An enzyme that strips phosphate from protein arginines poses an awkward problem for anything meant to cover its active site. The phosphate pocket is small, polar and built for a charged group, while the surface around it mixes greasy side chains, aromatic rings, exposed backbone and acids. A helical binder has to meet all of these at once, so each position along it asks its own question: grease, charge or a hydrogen bond? The target here is the low molecular weight protein arginine phosphatase from an Anaerolineae bacterium. Both the structures and the changes in binding were computed, by a model that judges predicted interfaces; nothing was measured.

The target chain, numbered from its first residue: MTKHILIVCLGNTCRSPMATALLNEIIRRHGQAGSIEVSSAGIWAQEGHPATPLAQRVMQERGLDISAHRSHLLKPQDVAAADVVVAMEKGIAEAIAIESPDQAGKVHTLADLADEAGDVQDPIGGSLDDYRRTADLLQAMLNRAYGRILVLLGLASSA

The binder is a minibinder of 74 residues, and its starting sequence was the first incumbent: SRKERIEKLERDALILAYLFLSGQEHLALYYIEVAEDASGGAFNGDEAKREVQEKYKAEMEAEKERIEEAFARL

In silico complex, binder last:
């Protein structure tokens, strides 16, 4: 049975497409690609936009291709269908929980899952180096969060 | 061609102006990045970002005042 992770940021053109690619690589390295699907959305997304050129470039620097990504406006049905929802910011997680209160238990921030404070800052409008720093942060946080994500999905036991 | 790319960028500047006037800073910044990439750097993205953000800030302050006045009447 395939489990579903939904990653949510604001516009679904920078942070969440990069996080999706990075998480898929982590999943693949752990041999779990057949068990877990990852998708992304934005609470203020336009529908159908590619990831920003700089997001695509930073992912390409890491051997990851996100050119097929198209932005998606988050809908309540997406939250209901996911097994775990990972938000890039506390405010985004709160907005999702307010809109879908019966689903609030599956909604987490990446920072909380990684046992860190703060939000993942949006690099939009920034430089290539700003995007690189965001990608580094995402990769580090996703690696730290992965074990907890697997527990939340029922694919690993709590220690 | 280069001429066609430049003409497309001029149309894109009109779209940026529309997005700014509608208060969509994130979308304007997204489109600026796309234009800068498509032009190979000929489009001055830094200057455009600064102009959008300055106009967006002014528009948001004016909109905030209008919104606050409306809520004060409830």
């Amino acid at each position: 049975m395939t489990k579903h992770i939904l990653i949510v940021c604001l516009g679904n053109t920078c942070r969440s497409p990069m996080a999706t690619a990075l998480l898929n690589e982590i999943i693949r390295r752990h041999g779990q690609a057949g068990s877990i699907e990852v998708s992304s959305a934005g609470i203020w997304a336009q529908e159908g936009h590619p990831a920003t050129p700089l997001a695509q470039r930073v992912m390409q620097e890491r051997g990851l291709d996100i050119s097929a990504h198209r932005s998606h406006l988050l809908k309540p049905q997406d939250v209901a269908a996911a097994d775990v929802v990972v938000a890039m910011e506390k405010g985004i997680a709160e907005a999702i929980a307010i809109e879908s209160p019966d689903q609030a238990g599956k909604v987490h921030t990446l920072a909380d899952l990684a046992d860190e404070a703060g939000d993942v800052q949006d690099p939009i409008g920034g430089s290539l180096d700003d995007y690189r720093r965001t990608a580094d942060l995402l990769q580090a946080m996703l690696n730290r969060a992965y074990g907890r994500i697997l527990v939340l999905l029922g694919l690993a036991s709590s220690a | 061609s280069r001429k066609e790319r430049i003409e497309k960028l001029e149309r894109d500047a009109l779209i940026l102006a529309y997005l700014f006037l509608s208060g969509q800073e994130h979308l304007a910044l997204y489109y600026i990045e796309v234009a800068e990439d498509a032009s190979g750097g000929a489009f001055n993205g830094d200057e455009a970002k600064r102009e959008v953000q300055e106009k967006y800030k002014a528009e948001m302050e004016a909109e905030k005042e209008r919104i606050e006045e409306a809520f004060a009447r409830l």

In the target, the phosphate-binding loop runs from C9 to R15. In the binder, a long first helix carries most of the positions discussed below, and a second helix follows a loop.

The first mutant carried three substitutions on helix 1, H26R, L29D and Y30F. Introduced together into the binder, they gave a predicted affinity that was compromised, and the starting design remained the incumbent. Neither version could be placed on the target with any assurance, so no contact accounts for the result. In chemical terms, the set enlarged a side chain and gave it a fuller positive charge, put an acid where leucine had been, and removed a hydroxyl. Their separate effects cannot be told apart here.

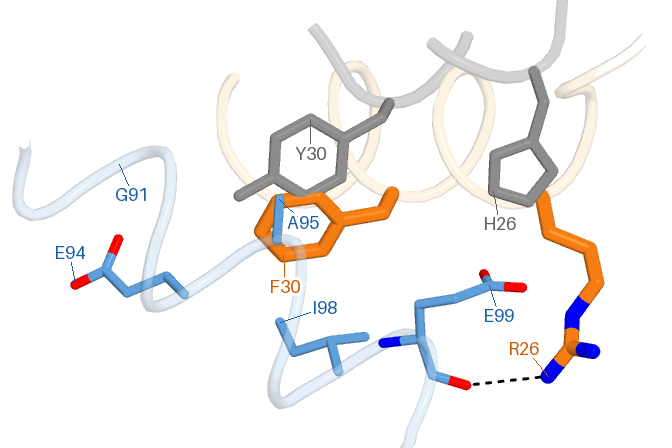
Close-up of H26R and Y30F, the old binder laid onto the new pose, with old side chains gray, new ones orange, and the target's G91, E94, A95, I98 and E99 blue. Each close-up shows one of several predicted models, with close polar atoms joined by dashes; the text counts only contacts that most of the models share.

The next mutant paired E33R on helix 1 with K49Q on helix 2. It was annotated as affinity-lowering by the model, and the incumbent stayed. One substitution reversed a charge and the other erased one. With no reliable placement before or after, the loss can be assigned to neither.

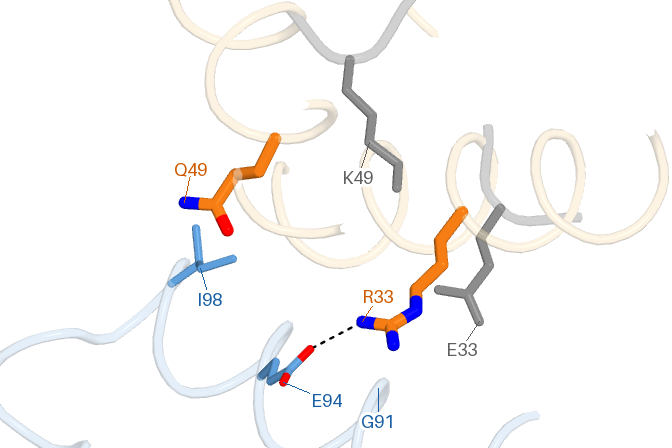
Close-up of E33R and K49Q, the old binder laid onto the new pose, with the target's G91, E94 and I98.

Y30F was then tried alone. The change was predicted to hurt binding, and it was not kept. Phenylalanine preserves the ring of tyrosine and lacks only its hydroxyl, so that group may matter. The modelled poses were too uncertain to show what it might have touched.

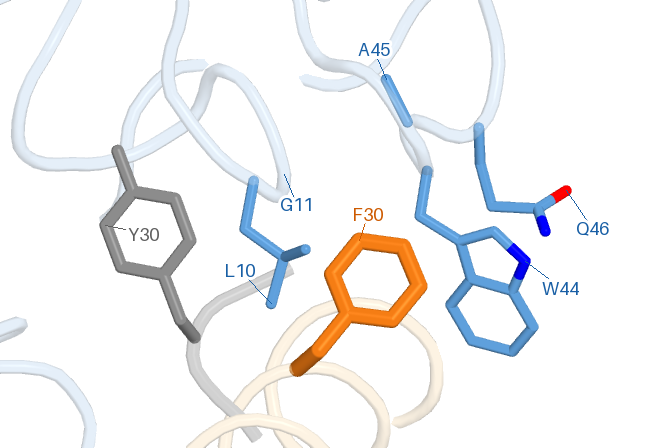
Close-up of Y30F, the old binder laid onto the new pose, with the target's L10, G11, W44, A45 and Q46.

The same position next received histidine, as Y30H. The predicted outcome was a destabilized complex with the target, so Y30 stayed in the incumbent. Histidine is aromatic and polar but smaller than tyrosine, and it too lacks the phenol. Again, no dependable contact was available to explain the loss.

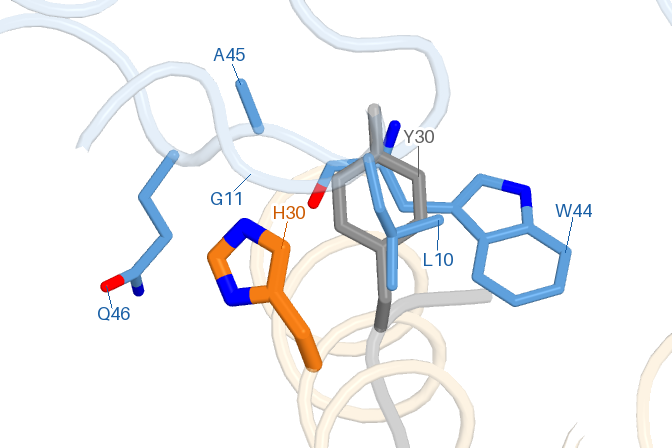
Close-up of Y30H, the old binder laid onto the new pose, with the target's L10, G11, W44, A45 and Q46.

E33D kept the negative charge on helix 1 and shortened the side chain by one carbon. Put simply, it was predicted to make this binder stick to the target less tightly, and it was set aside. Reach is the obvious difference between the two acids, but without a trustworthy pose that remains a guess.

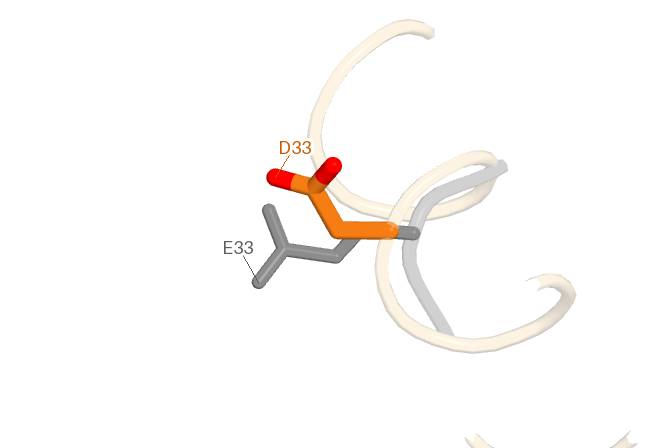
Close-up of E33D, the old binder laid onto the new pose, with no target residue close enough to be drawn.

Consider L29D, which put a charged acid in place of a greasy leucine on helix 1. It tended to worsen predicted binding, and the incumbent kept L29. The loss would suit a position that prefers a nonpolar side chain, though the model offered no firm contact to confirm it.

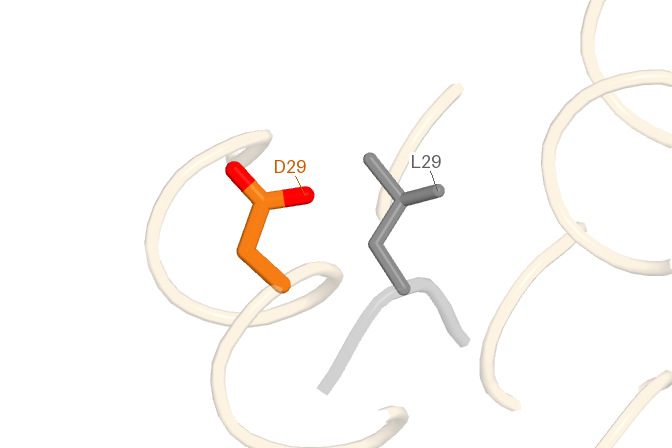
Close-up of L29D, the old binder laid onto the new pose, with no target residue close enough to be drawn.

On helix 2, K49N replaced a long, positively charged side chain with a short neutral one. Introduced into the binder, it gave a predicted affinity that was compromised, and K49 was retained. Lost charge and lost length are both plausible causes; the uncertain poses do not separate them.

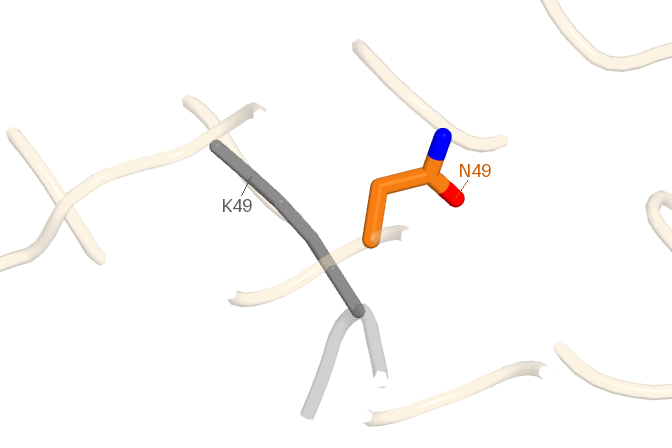
Close-up of K49N, the old binder laid onto the new pose, with no target residue close enough to be drawn.

L27E exchanged a greasy side chain on helix 1 for an acidic one. The variant was annotated as strongly affinity-enhancing by the model, and it became the new incumbent. Where L27 had no dependable placement, E27 lay against the target's loop residue Q46. A polar side chain is probably better company for that amide than leucine, yet one contact is a thin explanation for so large a predicted gain.

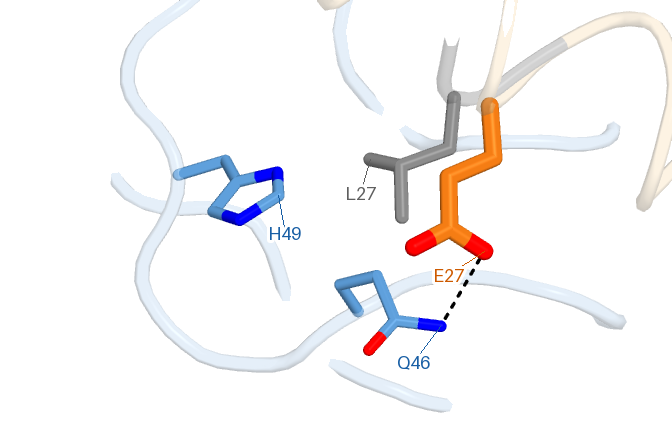
Close-up of L27E, with the target's Q46 and H49.

E10K reversed a charge near the start of helix 1. The change was predicted to hurt binding, so E10 stayed. Neither side chain held a steady contact with the target, but the binder settled in a different pose. The effect was therefore probably indirect, and the contacts do not say how it arose.

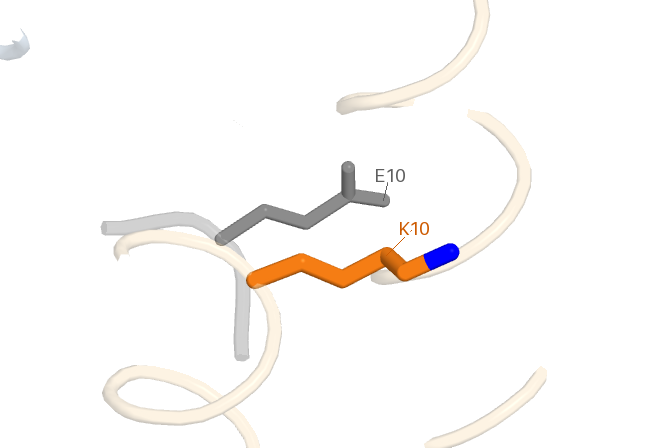
Close-up of E10K, the old binder laid onto the new pose, with no target residue close enough to be drawn.

The following mutant joined F20K and S22E, both on helix 1. The predicted outcome was a more stable complex with the target, and the pair entered the incumbent. Position 20 leaned on the target's W44 both before and after, which the carbon chain of a lysine can do much as a phenyl ring does. S22 had only grazed L10, whereas E22 came near the target's E89, an acid facing an acid. That proximity should not help, so the contacts leave the gain largely unexplained, and neither substitution can claim it.

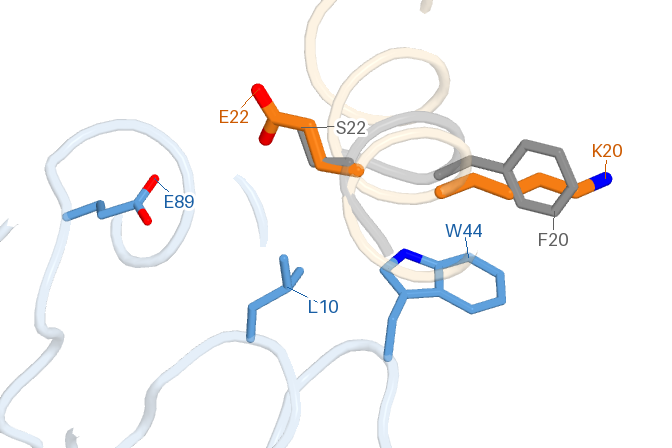
Close-up of F20K and S22E, with the target's L10, W44 and E89.

Three substitutions came next: Y31Q on helix 1, F43Y in the loop and Y56I on helix 2. Put simply, together they were predicted to make this binder stick to the target more tightly, and all three were carried forward. The direct evidence pointed the other way at position 31, where Y31 had stacked on H49 and hydrogen-bonded to it, while Q31 made only slight contact. Positions 43 and 56 had no steady contact in either version. Elsewhere K49 gained a hydrogen bond to the backbone of G125, and E33 left P53. The new lysine bond may have contributed, but the source of the gain is unresolved.

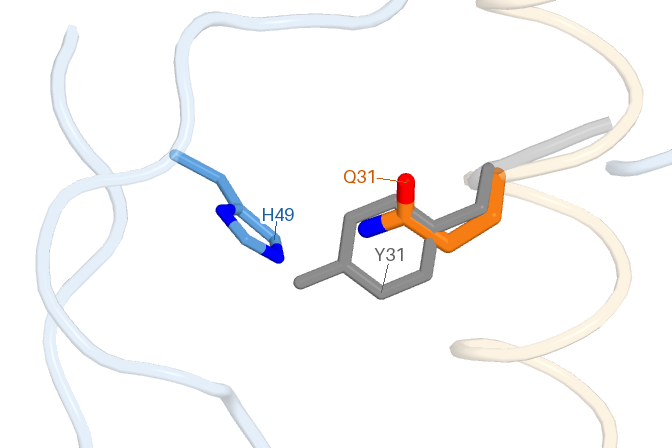
Close-up of Y31Q, with the target's H49.

Consider K20A, E27N and E33L, a trio on helix 1. It tended to worsen predicted binding, and by a wide margin, so the incumbent was unchanged. A20 still touched W44 and N27 still lay on Q46, though the hydrogen bond from E27 to H49 was gone. The largest visible loss was at position 33. E33 had hydrogen-bonded to T52, to Y131 and to the backbone of L54, and L33 merely brushed I124 and Y131. Leucine cannot make side-chain hydrogen bonds, which probably cost the mutant something. K49 also lost its bond to the backbone of G125, and the three substitutions were never separated.

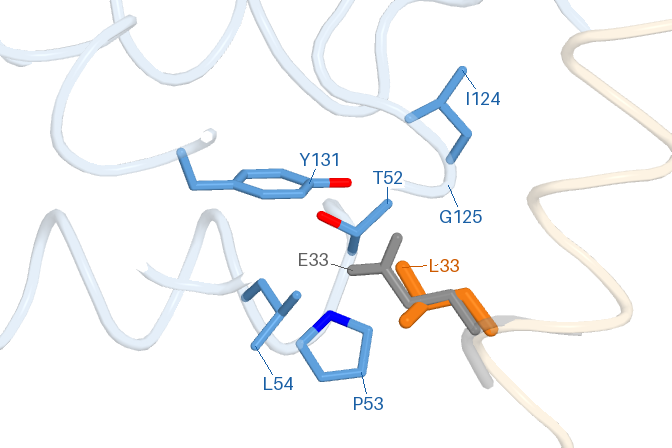
Close-up of E33L, with the target's T52, P53, L54, I124, G125 and Y131.

D12N and K20A were then combined on helix 1. Introduced into the binder, they gave a predicted affinity that was conserved, and the incumbent stayed. Position 12 kept its contact with the target's I98 and position 20 its contact with W44. Binder residue R11 gained a salt bridge with E94, perhaps because its neighbor at 12 was no longer an acid. That gain brought no clear overall benefit.

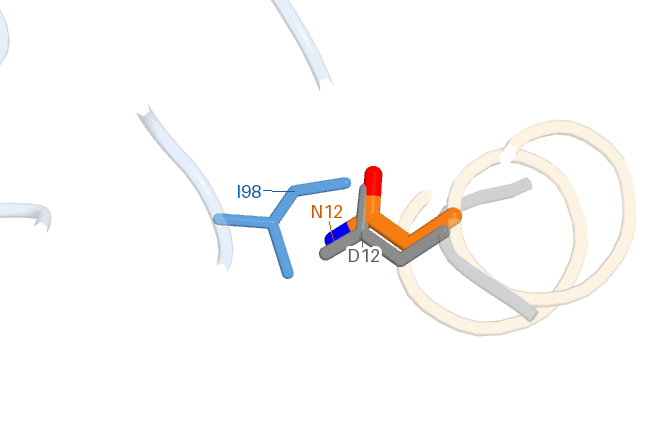
Close-up of D12N, with the target's I98.

E22L removed the acid that sat near the target's E89. The variant was annotated as affinity-preserving by the model, and E22 remained. L22 made only light contact with L10. Relieving the unfavorable pairing of like charges might have been expected to help, but no clear gain appeared, so the repulsion was probably weak.

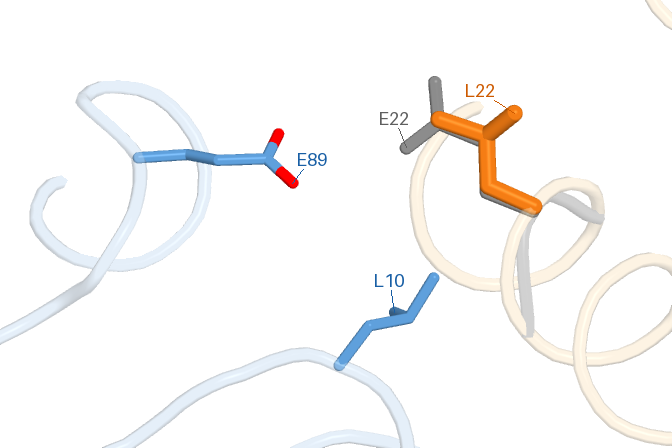
Close-up of E22L, with the target's L10 and E89.

K20F, E22S and E27L returned three helix 1 positions to their starting residues. The change was predicted to be neutral for binding, and the incumbent stood. F20 still rested on W44, S22 skimmed L10, and L27 kept its place on Q46 but lost the hydrogen bond to H49. Elsewhere, L19 gained contact with G91 and L29 with G125, which may have offset that loss. E27, so valuable when it first appeared, was evidently less decisive in this later setting.

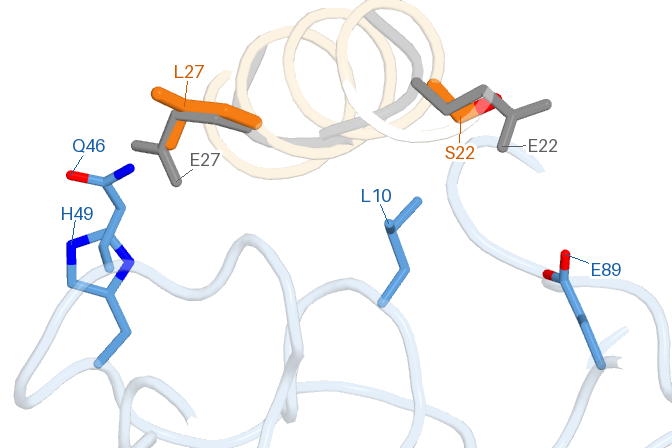
Close-up of E27L and E22S, with the target's L10, Q46, H49 and E89.

D12R, Q31Y and E33I were introduced together on helix 1. The predicted outcome was a destabilized complex with the target, and none was kept. Y31 recovered both its stacking and its hydrogen bond with H49, and R12 still touched I98. I33, however, traded the hydrogen bonds of E33 for greasy contact with P53 and I124, and K49 again lost the backbone of G125. E27 switched its hydrogen bond from H49 to Q46. The loss of polar contacts around position 33 is a likely contributor, though D12R also reversed a charge.

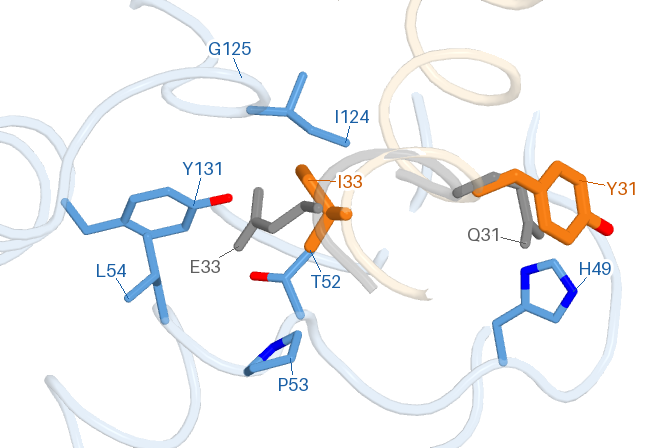
Close-up of E33I and Q31Y, with the target's H49, T52, P53, L54, I124, G125 and Y131.

E33D and D37E swapped one acid for another at two positions on helix 1. Put simply, the pair was predicted to make this binder stick to the target just as before, and the incumbent was retained. D33 gave up the bonds to T52, Y131 and L54 but formed one to the backbone of G125. E37 rested on P53, as D37 had. Keeping an acid at 33 may have preserved enough hydrogen bonding to compensate.

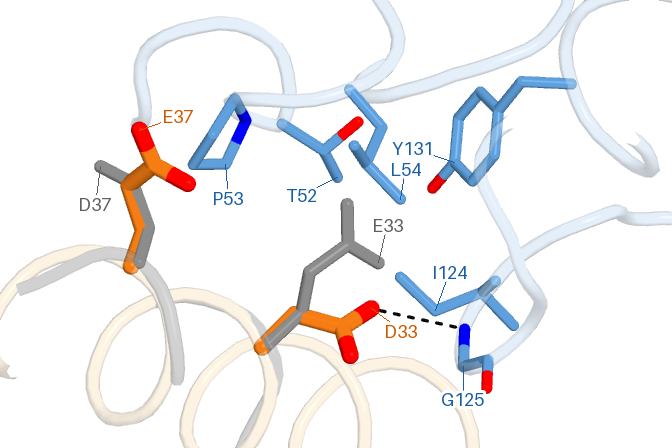
Close-up of E33D and D37E, with the target's T52, P53, L54, I124, G125 and Y131.

The overall best was therefore the incumbent that carried L27E, F20K, S22E, Y31Q, F43Y and Y56I, predicted to bind far better than the starting design: SRKERIEKLERDALILAYLKLEGQEHEALYQIEVAEDASGGAYNGDEAKREVQEKIKAEMEAEKERIEEAFARL

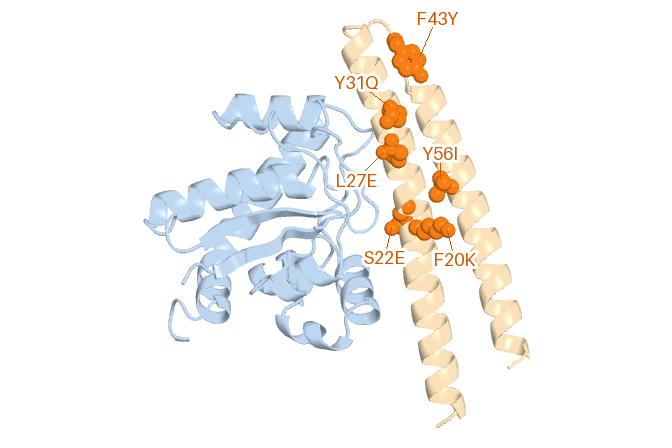
The whole final complex, target pale blue and binder pale orange, with the side chains that differ from the start as orange spheres.

What this target wants, as far as the predictions favor anything, is a first helix that is greasy on one stretch and polar on another. I15, L16 and L19 lie along the target's I92, E94, A95 and I98, and call for nonpolar side chains, though none of the three was varied. L29 rests on I124, and the loss with L29D argues against an acid there.

Y30 is best left as tyrosine. In the final model it touches T13, H49 and T52 and hydrogen-bonds to the backbone of P50, and both phenylalanine and histidine were predicted to be worse in the starting design. H26 contacts G11 and I124 and hydrogen-bonds to T13 and D122, but its only test came alongside two other substitutions.

Position 33 favors an acid that can hydrogen-bond. Leucine, isoleucine and arginine appeared there only in losing combinations, while aspartate lost alone in the starting design and was tolerated later beside D37E. K49 favors a long, positively charged side chain that reaches the backbone of G125; asparagine was worse alone, and glutamine in a pair.

Other positions are more forgiving. Position 20 met W44 as phenylalanine, lysine or alanine, and position 22 tolerated glutamate, leucine and, in company, serine. Glutamate at 27 brought a large early gain, but leucine was later tolerated there in a triple mutant, so its value seems to depend on its surroundings. The advice the predictions favor is to protect Y30, L29, K49 and the acid at 33, to avoid greasy replacements at 33, and to treat a single added contact, such as Y31 on H49, as no guarantee of tighter binding.